Substitutions in a nanobody against the antitoxin HigA

The surface that this nanobody covered on HigA, an antitoxin from Enterobacterales, was built mostly from helices, with a few loop residues alongside. It mixed aliphatic and aromatic side chains with charged and polar ones. Every structure and outcome described here came from computational prediction, and none was measured in the laboratory.

The target sequence was: MTANAARAVKATRELVNAVPFLGGSDSEDDYREALELVEYLIEEDDTNPLIDFLASRIAEYENNNEKFAEFDKAVAAMPVGVALLRTLIDQHNLTYADLKNEIGSKSLVSQILSGQRSLTISHIKALSARFGVKPEWFL

The starting nanobody was: EVQLVESGGGLVQPGRSLTLSCAASGFTRRFLFMGWYRQAPGKQRELVAAIVKDTILIADSVKGRFTISRDNAKNSIYLQMNSLRPEDTALYYCAATSASLNFKIYWGQGTQVTVSS

Structure prediction before any mutation:
Amino acid sequence: MTANAARAVKATRELVNAVPFLGGSDSEDDYREALELVEYLIEEDDTNPLIDFLASRIAEYENNNEKFAEFDKAVAAMPVGVALLRTLIDQHNLTYADLKNEIGSKSLVSQILSGQRSLTISHIKALSARFGVKPEWFL
Amino acid sequence: EVQLVESGGGLVQPGRSLTLSCAASGFTRRFLFMGWYRQAPGKQRELVAAIVKDTILIADSVKGRFTISRDNAKNSIYLQMNSLRPEDTALYYCAATSASLNFKIYWGQGTQVTVSS
């Protein structure tokens, strides 16, 4: 074994110890930490080759993970109006409670976003007025 | 995490056209929403055009003049702005919401569009 090969093996072991996701961990916690790390690197050291290694492993995890397949199926089934509502809530930094005047309880908002309940015409008119978008965008 | 980079803004005369582009960098291609907001000085931010899932939404104020398109291979969206008017003057910024875990929100830095004689 050459000195360079020995160094590479040691460095790889240290990397996997610090970032178990690169070593094949499929835990959600390790996945989440890998996402945070790649975000940090993009902001602070955007030429770091670890970005590409993380991106490749993240893509593999997401493409092969049953939870993501179920999540993607749920999104595909989501009505456009619900998808828009979820997006507006997130983009405006709102809590479900902040929609009391437009929709009602946090539980009702959660049920609408999960597809258990539908938006009513009254909800759509109120949301349209609040967000300055056309009512038909919620249909 | 995804970063959004806008380009294509500038100073133009009324009646002219501009194309804004927004490139998403990073590793995810699963967006619930990608779209364009604009904010004129002293005004509230308004949603101008968006792609939500695969549905295109255009604000009435720009309907018939602006179109939005997506290039999935380049992970980019474009806002074609035709027949520009002085009231279109604003900071235009790209926004996206991931369809991955936690519905992460991404904002661009913005590109200025100024329409004046």

Residues were numbered sequentially along each chain, without an antibody numbering scheme. In the starting model, all three complementarity-determining regions (CDRs) and parts of the framework touched the target. Each variant was compared with the parent sequence, meaning the best design up to that point.

The substitution p.Leu57Val shortened a CDR2 side chain that lay against target Leu84 and Trp137. It was predicted to destabilize the complex, and the parent sequence was kept. The variant could not be placed reliably on the target, so its contacts were unknown. Valine, one carbon smaller than leucine, may have fallen short of this hydrophobic surface.

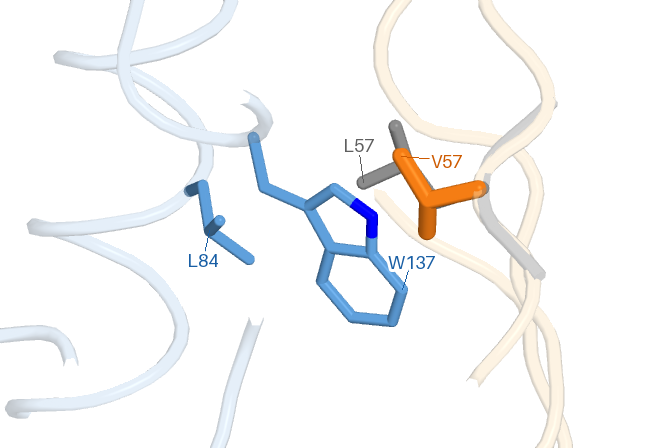
The substitution p.Leu57Val is overlaid on the earlier pose, with the old side chain gray, the new one orange, and target Leu84 and Trp137 blue. Each close-up shows one of several predicted models, with close polar atoms joined by dashes; the text follows the consensus of the predictions, so the two can differ.

Also in CDR2, p.Val52Leu lengthened a residue that touched target Ala83. The change was computed to be favorable, and this variant became the parent sequence. Leu52 kept that contact and reached target Leu84, probably burying more nonpolar surface. CDR1 gained contacts too: binder Phe27 met target Arg32, while binder Arg29 lay against target Leu35 and formed a salt bridge with target Glu62. Part of the benefit may therefore have come from how the whole nanobody sat.

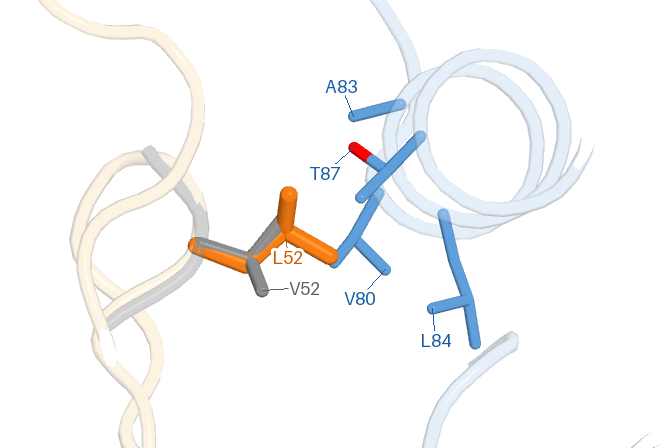
The substitution p.Val52Leu is shown with target Val80, Ala83, Leu84 and Thr87, the old binder overlaid on the new pose.

In CDR3, p.Phe103Lys put a flexible, positive side chain in place of a ring that rested on target Arg86 and Asp90. It was predicted to stabilize the complex and was carried forward with Leu52. Lys103 only grazed target Asp90, so direct contacts did not explain the gain. Lysine may simply have suited these polar surroundings better than a hydrophobic ring.

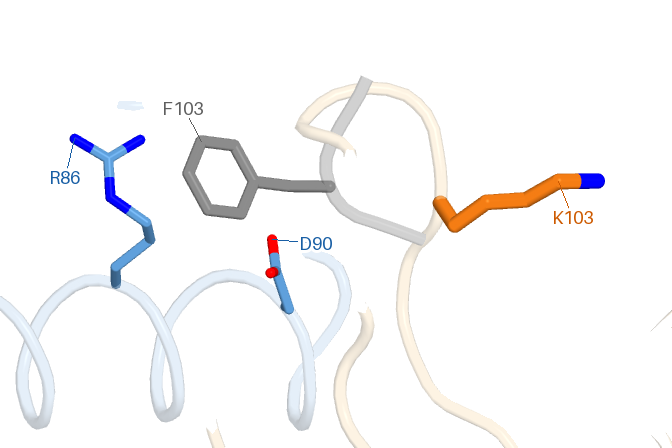
The substitution p.Phe103Lys is shown beside target Arg86 and Asp90.

The CDR1 substitution p.Leu32Ile moved the branch point of a side chain that touched target Met78, Ala83 and Arg86. The computed effect was strongly unfavorable, and Leu32 stayed. Isoleucine still met target Met78 and Ala83 but no longer reached Arg86, and binder Arg29 lost its contact with target Phe68. Since the two residues are isomers, shape was the likely cause: a branch next to the backbone restricts how a side chain can lie.

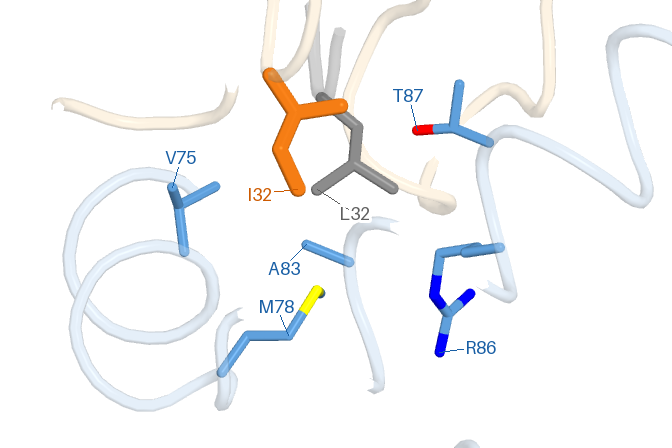
Target Val75, Met78, Ala83, Arg86 and Thr87 are drawn around p.Leu32Ile.

The opposite exchange, p.Ile105Leu, altered a CDR3 residue lying against target Gln91. The predicted stability of the complex was essentially unchanged, and the parent sequence was retained. Leucine touched the same glutamine, which suggested that the position of the branch mattered little here.

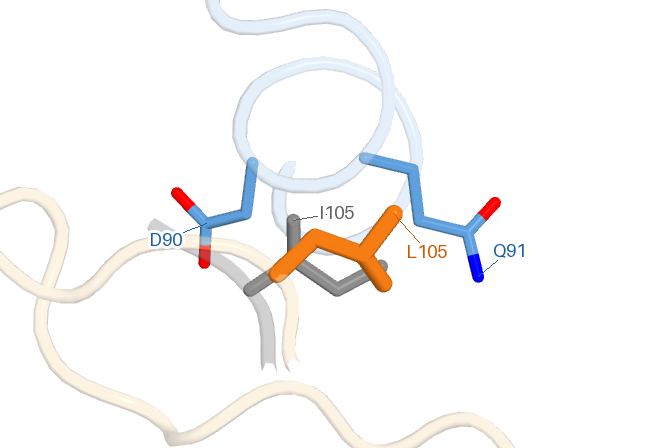
The substitution p.Ile105Leu is shown with target Asp90 and Gln91.

With p.Leu52Val, the starting residue returned to a position where leucine now contacted target Val80, Ala83 and Leu84. This was predicted to destabilize the complex greatly, so Leu52 remained. No dependable binding mode emerged. The result agreed with the earlier comparison at this position and supported the inference that leucine's extra reach helped to cover the hydrophobic patch.

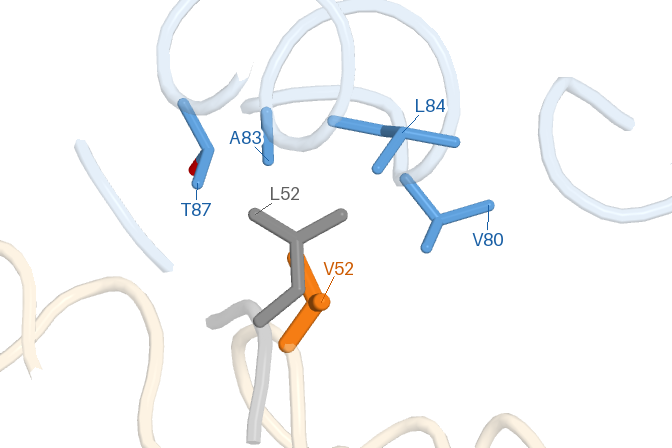
Target Val80, Ala83, Leu84 and Thr87 are drawn around p.Leu52Val.

In CDR1, p.Arg29Tyr replaced the arginine that lay along target Leu35 and Phe68 and formed a salt bridge with target Glu62. The variant was computed to be highly unfavorable and was set aside. Tyr29 made no persistent contact with the target. Binder Phe27 also parted from target Arg32, and in the binder framework Ala73 left target Ala55 and Lys74 lost its salt bridge to target Asp52. A rigid, neutral ring apparently could not replace arginine's combination of a flexible stem and a charged tip.

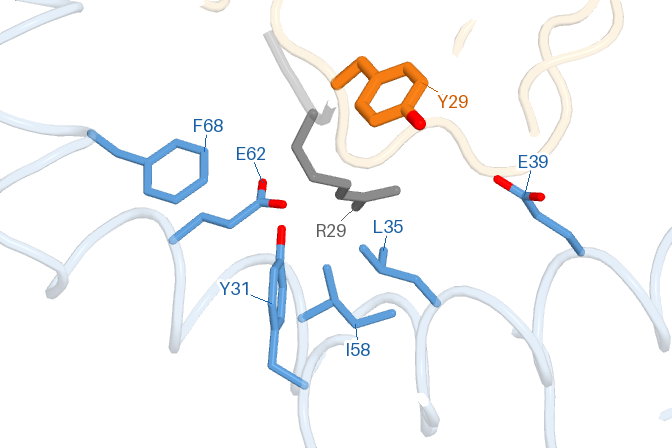
The substitution p.Arg29Tyr is shown with target Tyr31, Leu35, Glu39, Ile58, Glu62 and Phe68.

At the neighboring position, p.Arg30Val removed an arginine that formed salt bridges with target Glu62 and Asp72 and leaned against target Phe68 and Phe71. A large destabilization of the complex was predicted, and Arg30 was kept. The variant's placement was too uncertain for contacts to be assigned. Valine presumably lacked both the charge to pair with the carboxylates and the length to reach the rings.

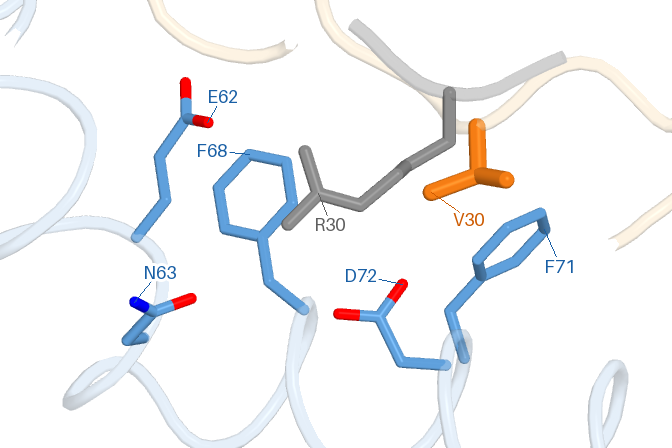
The substitution p.Arg30Val is overlaid on the earlier pose, near target Glu62, Phe68, Phe71 and Asp72.

The substitution p.Leu52Lys introduced a charge where leucine sat among target Val80, Ala83 and Leu84. It was computed to be very unfavorable, leaving the parent sequence as it was. The prediction gave no trustworthy arrangement of the two proteins. Lysine has ample length, but burying its amino group against nonpolar residues would probably have cost hydration without supplying a partner charge.

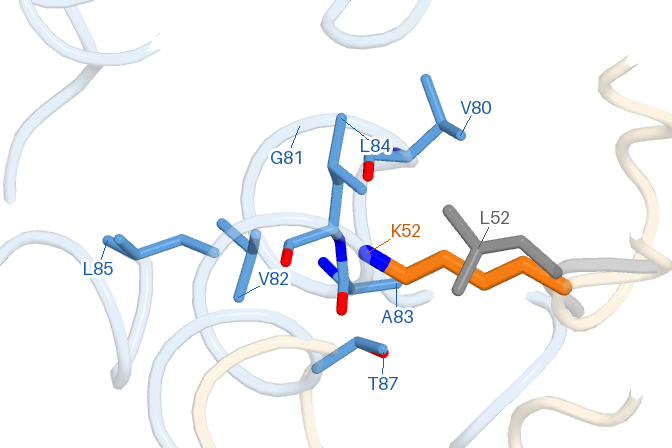
The substitution p.Leu52Lys is overlaid on the earlier pose, with target residues including Val80, Ala83, Leu84 and Thr87.

The substitution p.Leu57Val was then made in the parent sequence carrying Leu52 and Lys103, where binder Leu57 touched only target Trp137. In this background it was predicted to destabilize the complex severely, and it was not adopted. Again the nanobody could not be positioned with confidence. The intervening substitutions had evidently not made leucine dispensable, perhaps because its reach toward the tryptophan still mattered.

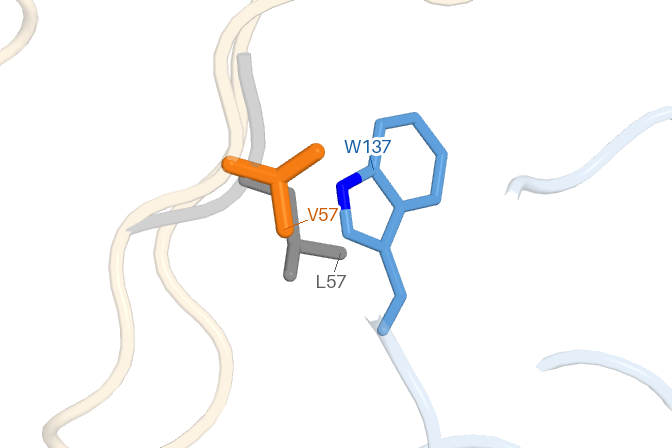
The substitution p.Leu57Val is overlaid on the earlier pose beside target Trp137.

A larger side chain came with p.Leu57Phe, which replaced the same leucine next to target Trp137. The computed result was strongly unfavorable, and Leu57 stayed. There was no reliable model from which to read new contacts. With both a smaller and a bulkier hydrophobic residue disfavored, the site seemed to depend on leucine's particular size and shape.

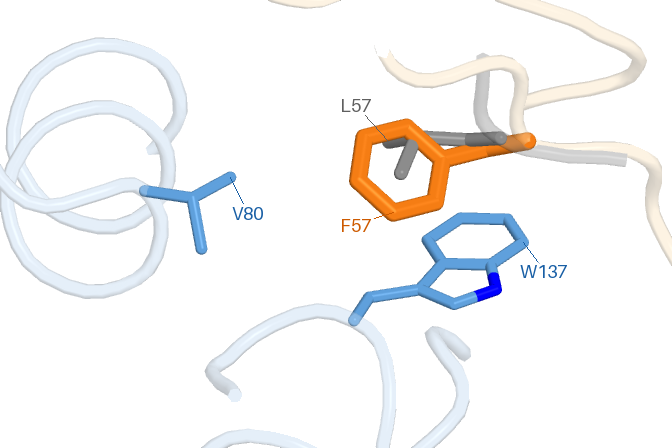
Target Val80 and Trp137 are drawn beside p.Leu57Phe.

Back in CDR1, p.Arg30Tyr put an aromatic residue where arginine paired with target Glu62 and Asp72 and touched target Phe68 and Phe71. The complex was predicted to be greatly destabilized, and the parent sequence stood. How this variant would sit remained unresolved. Tyrosine can in principle nestle against phenylalanines, but that possibility apparently did not make up for the missing salt bridges.

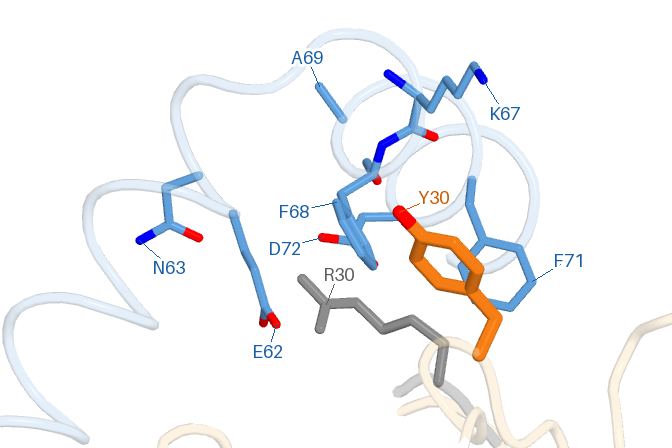
The substitution p.Arg30Tyr is overlaid on the earlier pose, with target residues including Glu62, Phe68, Phe71 and Asp72.

The substitution p.Phe33Thr exchanged a CDR1 ring resting on target Thr87 for a small polar side chain. It was computed to be highly unfavorable and was dropped. No well-defined complex was obtained. The modest contact made by phenylalanine did not by itself explain so large an effect; the ring may also have supported the shape of the binding loops.

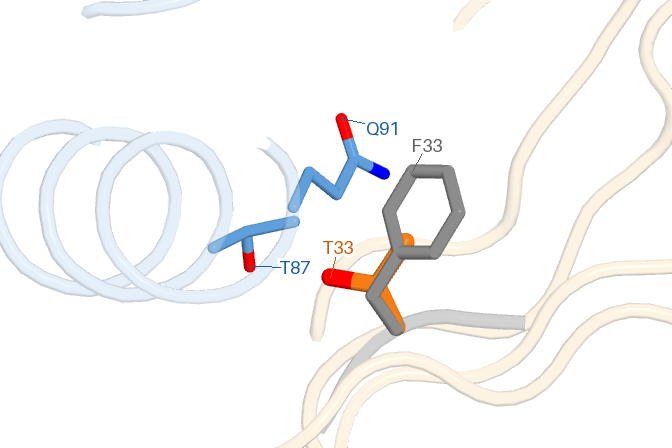
The substitution p.Phe33Thr is overlaid on the earlier pose beside target Thr87 and Gln91.

With p.Arg29Lys, the positive charge was conserved at a position that contacted target Leu35 and Phe68 and paired with target Glu62. The substitution was predicted to destabilize the complex markedly, and Arg29 remained. Lys29 found no stable partner on the target. Binder Phe27 gained target Val38 but lost target Arg32, the backbone of binder Gly26 lost its hydrogen bond to target Glu39, and binder Ala73 left target Ala55. Charge alone seemed insufficient, which pointed to arginine's longer reach and flat guanidinium group.

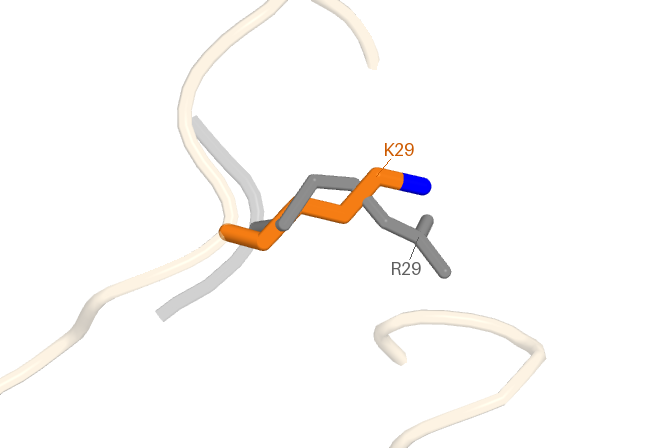
The substitution p.Arg29Lys is shown with the old binder overlaid on the new pose and no target residue near enough to draw.

The matching substitution p.Arg30Lys changed the arginine that bridged target Glu62 and Asp72 beside target Phe68 and Phe71. Its computed effect was very unfavorable, so Arg30 was retained. The variant had no convincing placement on the target. A guanidinium group can spread hydrogen bonds between separate carboxylates more readily than lysine's compact amino group, a plausible reason why valine, tyrosine and lysine all fell short here.

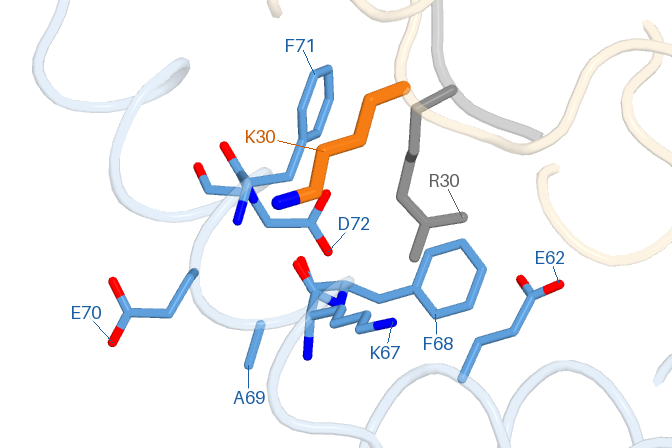
The substitution p.Arg30Lys is overlaid on the earlier pose, near target Glu62, Phe68, Phe71 and Asp72.

The substitution p.Arg29Glu reversed the charge of the residue that paired with target Glu62 and lay against target Leu35 and Phe68. It was predicted to destabilize the complex greatly and was not carried forward. Glu29 held no lasting contact with the target. Binder Phe27 lost target Arg32, and binder Arg30 and Ala99 both lost target Phe71. Repulsion from target Glu62 may have contributed, but neutral and positive replacements had also fared badly, so the loss of arginine itself was the simpler explanation.

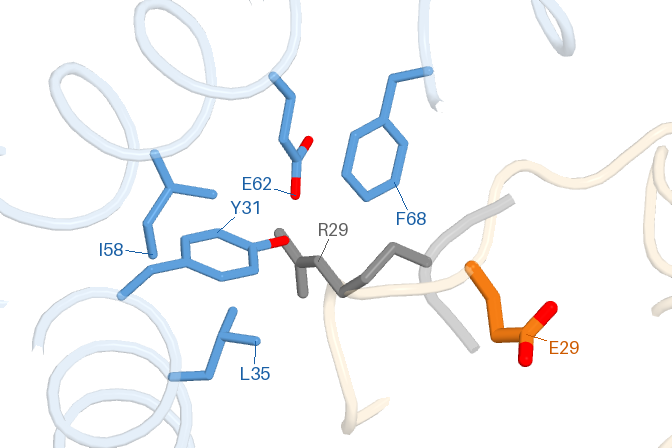
Target Tyr31, Leu35, Ile58, Glu62 and Phe68 are drawn around p.Arg29Glu.

In CDR3, p.Ile105Phe placed an aromatic ring where isoleucine touched target Gln91. The change was computed to be favorable, and the variant became the parent sequence. Phe105 spanned target Asp90 and Gln91, while binder Thr97 exchanged a simple contact with target Asp90 for a hydrogen bond. Since leucine had made no clear difference here, the gain probably came from the broader ring covering more of the helix, possibly helped by the new hydrogen bond.

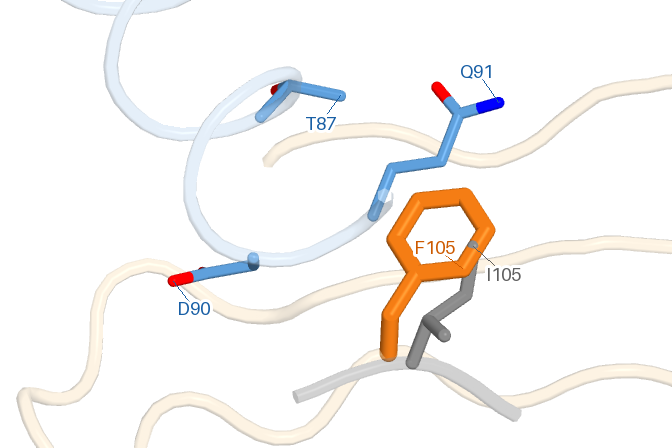
The substitution p.Ile105Phe is shown with target Thr87, Asp90 and Gln91.

The best design overall carried p.Val52Leu + p.Phe103Lys + p.Ile105Phe. It was computed to be far more favorable than the starting nanobody, and its interface was predicted with confidence.

Its sequence was: EVQLVESGGGLVQPGRSLTLSCAASGFTRRFLFMGWYRQAPGKQRELVAAILKDTILIADSVKGRFTISRDNAKNSIYLQMNSLRPEDTALYYCAATSASLNKKFYWGQGTQVTVSS

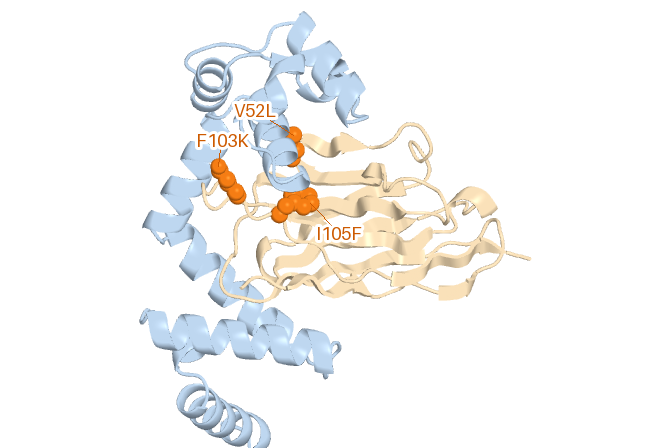
The whole final complex is shown with the target pale blue, the binder pale orange, and the side chains that differ from the start as orange spheres.

Taken together, the predictions favored a binder that met the acidic and aromatic part of HigA with arginines at CDR1 positions 29 and 30. Arg29 paired with target Glu62 while touching target Leu35 and Phe68, and Arg30 linked target Glu62 and Asp72 beside target Phe68 and Phe71. On the more hydrophobic part, they favored leucines: binder Leu32 against target Val75, Met78, Ala83 and Arg86, binder Leu52 against target Val80, Ala83 and Leu84, and binder Leu57 against target Trp137. Phenylalanine was preferred at binder positions 33 and 105, over the helical stretch bearing target Thr87, Asp90 and Gln91. Lysine was preferred to phenylalanine at binder position 103, although it contributed little direct contact.

Other polar contacts completed the modelled interface, though no variant tested them. They included hydrogen bonds from binder Lys53 to the backbone of target Val75 and Met78 and from binder Tyr37 to target Gln91, and salt bridges from binder Asp60 and Lys74 to target Lys134 and Asp52, respectively. The predictions argued against replacing either CDR1 arginine, even with lysine, and against side chains branched next to the backbone at binder positions 32, 33, 52 and 57. They also disfavored a positive charge at position 52 and a phenyl ring at position 57. At these sites, the predicted fit depended on side-chain shape as well as on charge or hydrophobicity.